# Designing a minibinder against a DUF6924 protein, mutation by mutation

The target is a DUF6924 domain-containing protein from the bacterial family Micromonosporaceae. Its binding site combines a short helical stretch with loops bearing aromatic and acidic side chains, and a 66-residue minibinder meets it with two helices. All structures here are computed, so read every effect on binding as a prediction rather than a measurement.

Target sequence: MDDGIWDQDSDASLVIRTDFSRSQEWEEIQVAIAEPQTKEGFTAFVAFVDDRAFENITPPQLVEMVPADSDHAVAFLVDEETLTHPDRPILVVNLDDEDDEDDEDEDDEDDDEQGQGPQYSATFRVVPSEMWSVQNNLTIANMDWEDFAENVDGDGIFRGFK

Starting binder: RKEERFMKSLIKAIKLFFSQLEEVIEEFEESGGEITPKELYDEIKKVINQFYDSLRNIIERFEKQQ

In silico complex, binder last:
């Protein structure tokens, strides 16, 4: 099985390879993700997972694999679209399934108009140059998933706040 | 409730800072001398700058909600 990627005591978010047919592009995307951004050199704090056990894994499959006691807010998948699209859009997967207030899942009293069915996307895409912002802000809960997911471009890719 | 979110974000930012700093130090120690003290200093400064930026954003968000 995939052993050990979830045993880290680190706050680094995982970047998981899922397409194993484009090795050069995989090497290039790792460099682009790790590249410092901004004048101060901000980076996404990530750990790369290059294990064929995750080939073609989908976001729902990944979410099912996350340990129940994990406190990671986000994970990143590098798939065929990432490696073939000119903007290299990395797939961002929401792991924080309790970003509403707390106990909301228990009642349908009503206010349910809203909260109940949050049509929040479980994923969106991000360009490498903005990955530091997504990783940092979601990891420290400085911003919410919706701050990024509702600001993607028309093609579903987050390229920065306008 | 805003104070609870503020404290949560502050604690998470501090944890992220120490996790990044620990990794920078481990890479230096494992480098066998290939990472120079100057390079270590530069990496530590980047981690500190990123932490400062996180704190500033958390504080600004909290103040806007007042």

The binder's first helix lies against the target's Asp11, Phe45 and Ile140, while its second meets Phe42, Asn136, Ile140 and Asn142. Each step mutates the template, meaning the best design so far, and is judged against it.

## 1. Glu23 to Leu and Arg61 to Val

Does this variant lose affinity for the target? No, predicted affinity is about the same, and the template stays.

In the first helix, Glu23 rests against the target's Phe45, whereas Leu23 meets Ser10. In the second, Val61 gives up arginine's hydrogen bond to the Asn142 backbone and salt bridge to Asp144, touching Asn142 and Met143 instead. The whole binder shifts, and its new contacts may offset the losses.

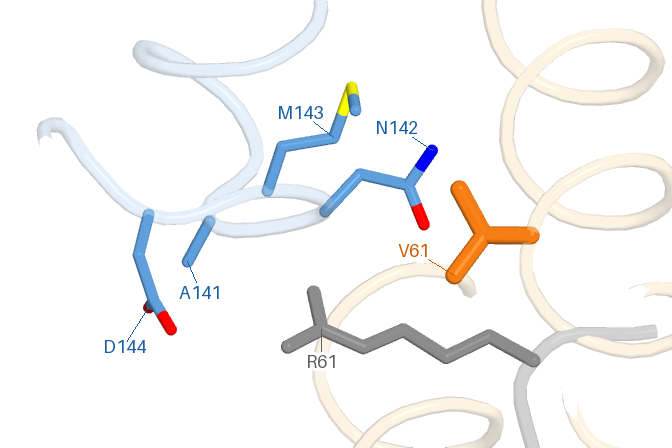
Arg61 to Val near the target's Asn142, Met143 and Asp144, with the old side chain gray, the new one orange and target residues blue. Dashes in these pictures mark polar contacts in a single prediction; the discussion ignores those that don't recur across predictions.

## 2. Ala13 to Asp and Asn57 to Ser

Is this variant predicted to be a stronger binder than the template, or a weaker one? A far weaker one, and it is dropped.

Ala13, in the first helix, sits against the target's Ile140, while Asn57, in the second, only grazes Asn142. The variant has no reliable placement on the target. Pressing a charged aspartate against hydrophobic Ile140 is a plausible cause.

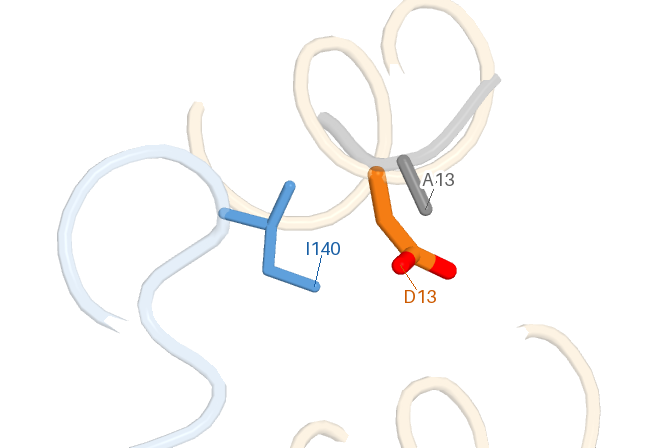
Ala13 to Asp beside the target's Ile140.

## 3. Asn49 to Ala and Asn57 to Ser

Does this pair undermine what the template does well? No, it builds on it in the prediction, and both mutations carry forward.

Ser57 turns a glancing contact with the target's Asn142 into a hydrogen bond. Ala49 skims Phe42, as asparagine did, and also Glu40. The new bond may help, as may alanine's preference for helices, but their effects cannot be separated. Ser57's place in this design also points to Asp13 as the trouble in step 2.

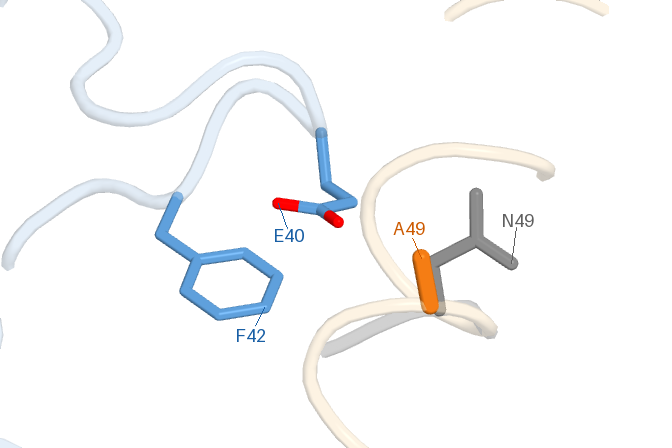
Asn49 to Ala near the target's Glu40 and Phe42.

## 4. Ser54 to Asn

Is Ser54 to Asn predicted to improve on the template? Yes, and the variant becomes the new template.

From the second helix, serine hardly reaches the target's Asn136 and Ile140. The longer asparagine hydrogen-bonds to the former and nestles against the latter, while the binder's Gln50 gains contact with Trp132. This mutation earns the credit alone, probably because its amide has the right reach for a partly polar patch.

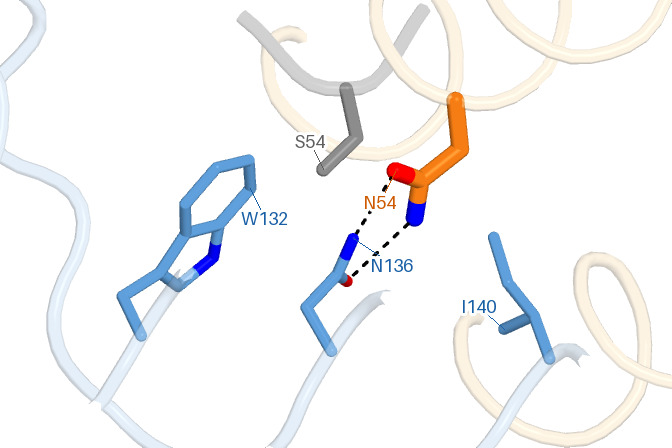
Ser54 to Asn among the target's Trp132, Asn136 and Ile140.

## 5. Gln50 to Glu

Does the Glu50 variant bind more tightly? No, predicted binding is essentially unchanged, so Gln50 stays.

Both side chains touch the target's Phe42 and Trp132 and hydrogen-bond to Trp132. Glutamate, which lacks glutamine's donor group, loses the bond to Asn136. That bond appears dispensable, perhaps because the binder's Asn54 also engages Asn136.

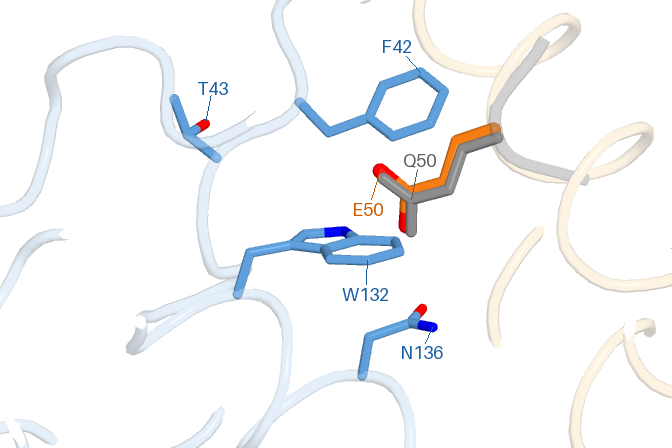
Gln50 to Glu near the target's Phe42, Trp132 and Asn136.

## 6. Glu43 to Gln

Does Glu43 to Gln cost affinity? No, modeled affinity is preserved, and the template is kept.

Neither side chain at this second-helix position makes lasting contact with the target. Removing a negative charge might seem useful against such an acidic protein, but here it brings no evident benefit.

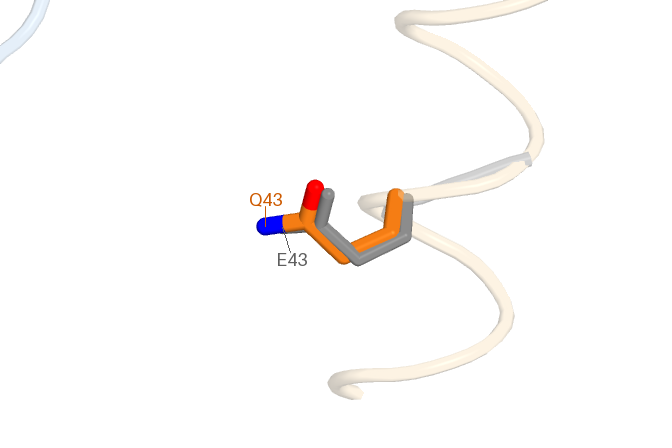
Glu43 to Gln, with no target residue close enough to be drawn.

## 7. Leu16 to Val and Gln50 to Met

Should we expect a stronger binder or a weaker one? A weaker one, so neither mutation is kept.

Leu16, in the first helix, leans on the target's Phe45 and Ile140, and its backbone hydrogen-bonds to Asp11. The shorter valine only brushes these residues. Met50 keeps Phe42 but loses Trp132 and glutamine's hydrogen bonds. The binder's Ala13 also leaves Ile140, and a new salt bridge from its Lys8 to the target's Glu98 does not make up the difference. Either mutation could be responsible.

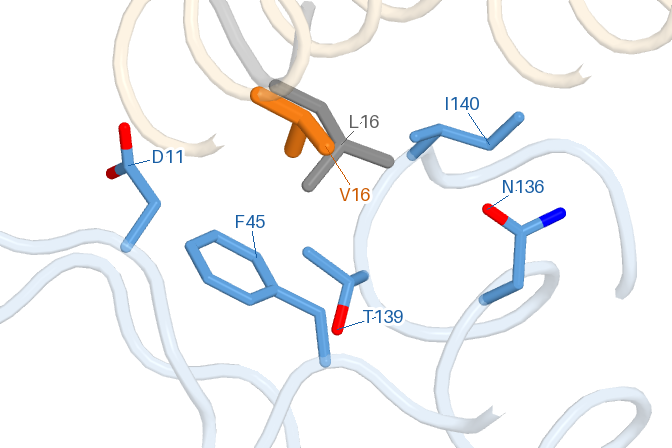
Leu16 to Val near the target's Asp11, Phe45 and Ile140.

## 8. Ser9 to Phe and Lys12 to Trp

Do these aromatic residues undermine the template's predicted binding? Yes, severely, and they are discarded.

Ser9 hydrogen-bonds to the backbone of the target's Ile140 and Ala141, and Lys12 lies along the same residues. With both replaced, no convincing complex emerges. Phenylalanine cannot make serine's bonds, and two large rings probably crowd this close approach of the first helix.

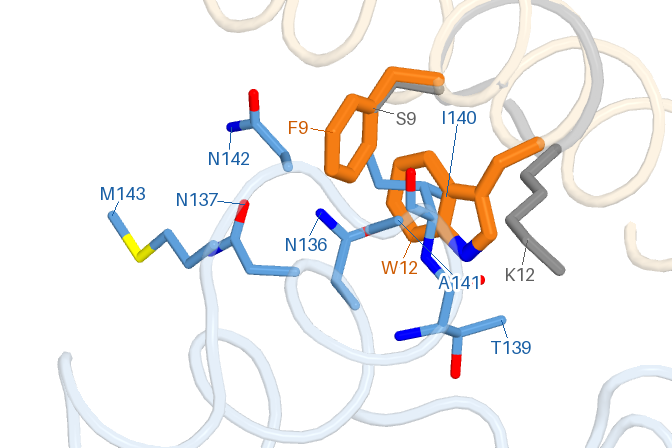
Ser9 to Phe and Lys12 to Trp, laid onto the template's pose near the target's Ile140, Ala141 and Asn142.

## 9. Lys12 to Arg and Asp53 to Asn

Is this pair a predicted improvement? No, it is roughly equal, and the template stands.

Arg12 keeps the target's Ile140 but lets go of Ala141, which the binder's Lys8 now touches. Ala13 loses its contact with Ile140. In the second helix, Asn53 meets Phe42 just as aspartate does. Both replacements resemble the originals in shape, which may explain the tolerance.

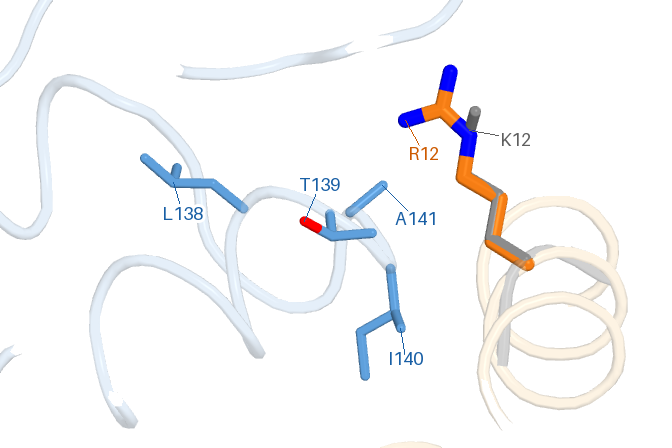
Lys12 to Arg beside the target's Ile140 and Ala141.

## 10. Glu23 to Ser

Does Ser23 give tighter binding? No, computed binding hardly moves, and Glu23 remains.

The small serine still touches the target's Phe45. Together with step 1, this suggests that position 23 needs neither glutamate's length nor its charge.

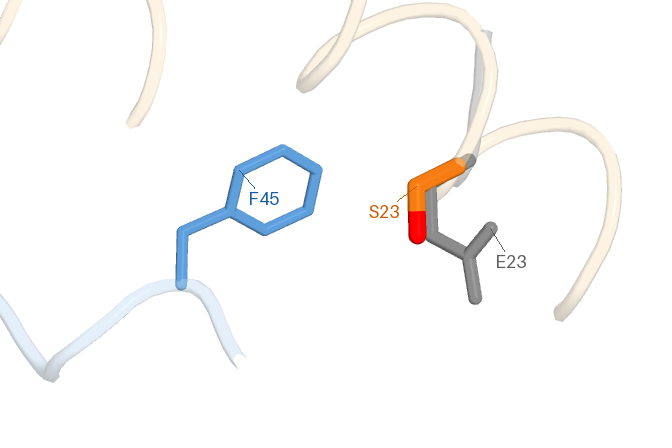
Glu23 to Ser beside the target's Phe45.

## 11. Ala13 to Gly and Asn54 to Lys

Does this variant lose affinity? Yes, the predicted loss is large, and the template is retained.

Both original residues touch the target's Ile140, and Asn54 also bonds to Asn136. The variant cannot be placed with confidence. Glycine removes a methyl group and tends to loosen helices, while lysine puts a long, charged chain where a compact amide fits. Either or both could be at fault.

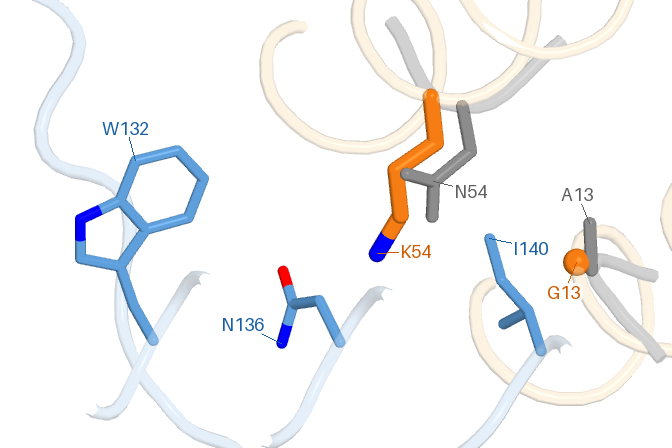
Ala13 to Gly and Asn54 to Lys near the target's Trp132, Asn136 and Ile140.

## 12. Ser9 to Thr and Ala49 to Val

Which describes this variant in the model, stronger or weaker? Neither; it binds equivalently and is not adopted.

Thr9 keeps the hydrogen bond to the target's Ala141 backbone, loses the one to Ile140 and adds contact with Asn142. Val49 touches Phe42, as alanine does in the current template, while the binder's Ile58 slips away from Ile140 and Asn142. A small hydroxyl-bearing side chain seems sufficient at position 9.

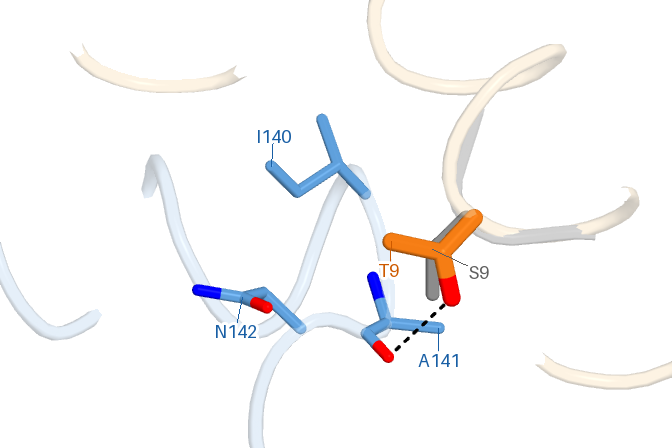
Ser9 to Thr near the target's Ile140, Ala141 and Asn142.

## 13. Leu16 to Asp and Lys46 to Arg

Does this pair undermine the template? Yes, predicted binding falls sharply, and both are left behind.

The model finds no dependable binding arrangement. Lys46, in the second helix, only skirts the target's Gly41 and Phe42, and arginine keeps its charge. Asp16 is the likelier culprit, since it replaces leucine with a negative charge between hydrophobic Phe45 and Ile140, close to acidic Asp11.

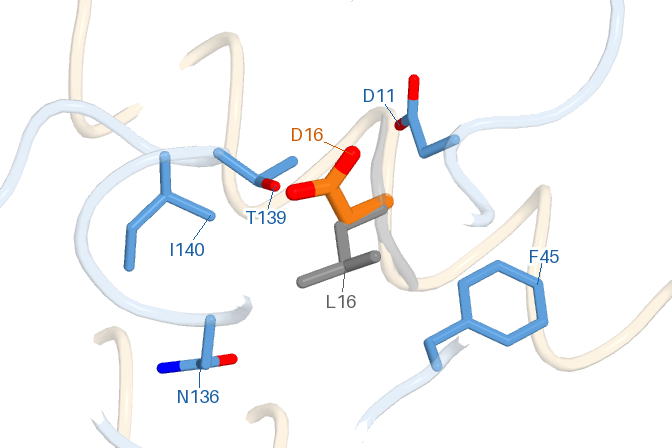
Leu16 to Asp, laid onto the template's pose near the target's Asp11, Phe45 and Ile140.

## 14. Glu29 to Leu and Gln50 to Ala

Is this variant expected to be an improvement? No, it comes out about even, so the template holds.

Position 29, in the first helix, has no stable target contact with either residue. Ala50 keeps the target's Phe42 but gives up Trp132 and glutamine's hydrogen bonds, and the binder's Ala13 parts from Ile140. Similar losses accompany step 7, so their small cost here points toward Val16 as that variant's weakness.

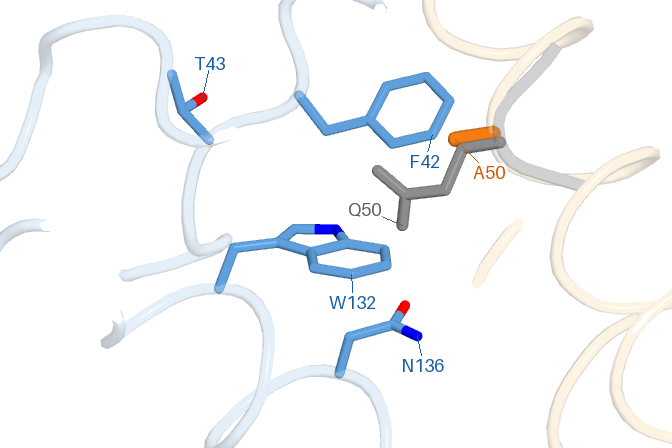
Gln50 to Ala near the target's Phe42, Trp132 and Asn136.

## 15. Arg1 to Asn and Ala49 to Phe

Does this variant bind more tightly? No, the prediction is much the same, and neither mutation is taken up.

At the binder's tip, Asn1 loses arginine's faint contact with the target's Asp105. Phe49 meets Phe42, but so do alanine and valine at this position. The extra hydrophobic bulk seems to buy little.

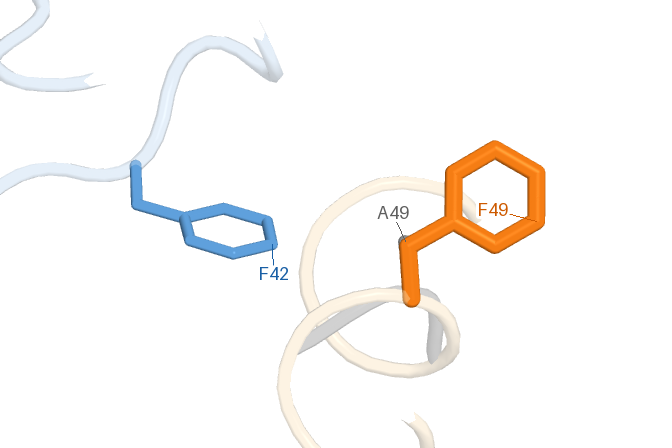
Ala49 to Phe beside the target's Phe42.

## 16. Lys12 to Pro

Does Lys12 to Pro cost affinity? Yes, a great deal in the prediction, so Lys12 stays.

Proline still touches the target's Ile140 but loses Ala141. The binder's Ser9 and Ser19 lose hydrogen bonds to the backbones of Ile140 and Asp11, respectively, and Ala49 leaves Phe42. New contacts with the target's Gly41 and Thr43 do not compensate. Proline lacks the backbone NH that a helix relies on, so it probably distorts the first helix in the middle of the interface.

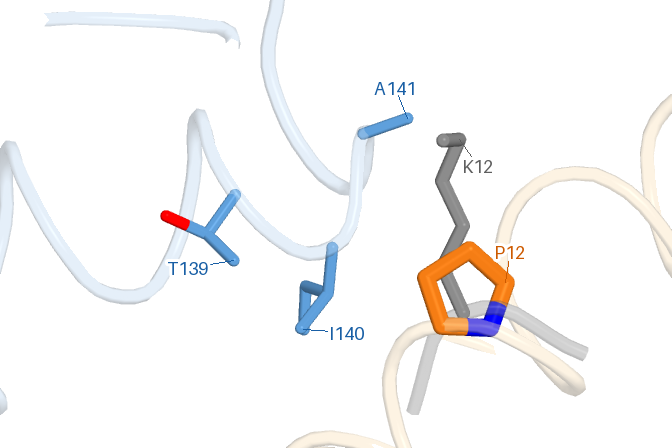
Lys12 to Pro near the target's Thr139, Ile140 and Ala141.

## 17. Lys2 to Pro and Lys46 to Ile

Is this variant modeled as stronger or weaker than the template? Stronger, and it becomes the template.

Ile46 settles against the target's Phe42, which lysine scarcely reaches, and a hydrophobic side chain suits that ring. Position 2 makes no sustained target contact before or after, and it lies at the start of the helix, where proline is easily accommodated. Ile46 is the more obvious explanation, though it is not tested alone.

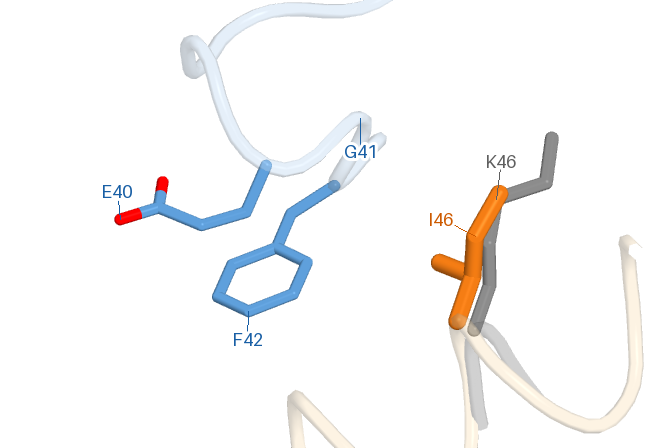
Lys46 to Ile near the target's Glu40, Gly41 and Phe42.

## 18. Asp53 to Tyr and Ile59 to Val

Do these mutations undermine the template? No, the variant keeps pace in predicted binding, and the template is unchanged.

Tyr53 keeps the target's Phe42 and reaches Trp132 too, while the binder's Arg61 loses some contact with Asn142. Position 59, in the second helix, stays off the interface. The contacts do not clearly explain why the added aromatic surface brings no gain.

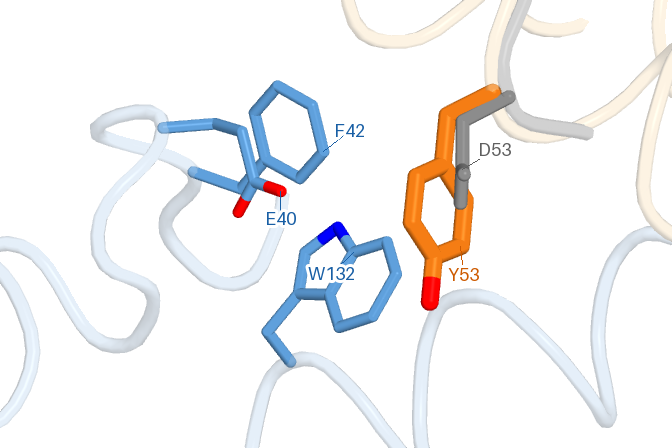
Asp53 to Tyr near the target's Glu40, Phe42 and Trp132.

## What this target wants from a binder

The best design comes from step 17 and carries Lys2 to Pro, Lys46 to Ile, Asn49 to Ala, Ser54 to Asn and Asn57 to Ser. It is predicted to bind far better than the starting design, with a confidently modeled interface.

Final binder: RPEERFMKSLIKAIKLFFSQLEEVIEEFEESGGEITPKELYDEIKIVIAQFYDNLRSIIERFEKQQ

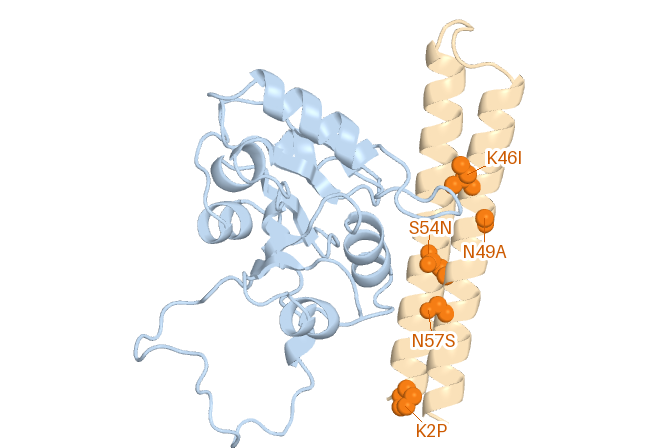
The final complex, with the target pale blue, the binder pale orange and side chains that differ from the start as orange spheres.

The predictions favor an unbroken first helix fitted closely around the target's Ile140. That means serine or threonine at binder position 9 to bond with the target's backbone, lysine or arginine at 12, alanine at 13, and leucine at 16 to span Ile140 and Phase45's ring.

On the second helix, they favor Asn54 bonding to the target's Asn136, the one gain traced to a single mutation. Ser57 bonding to Asn142 and hydrophobic Ile46 against Phe42 also belong to improved designs. Binder positions 23, 49, 50 and 53 touch the target but accept varied side chains.

The predictions argue against proline at 12. With less certainty, because these mutations come in pairs, they also disfavor large aromatics at 9 and 12, aspartate at 13 or 16, glycine at 13, valine at 16 and lysine at 54.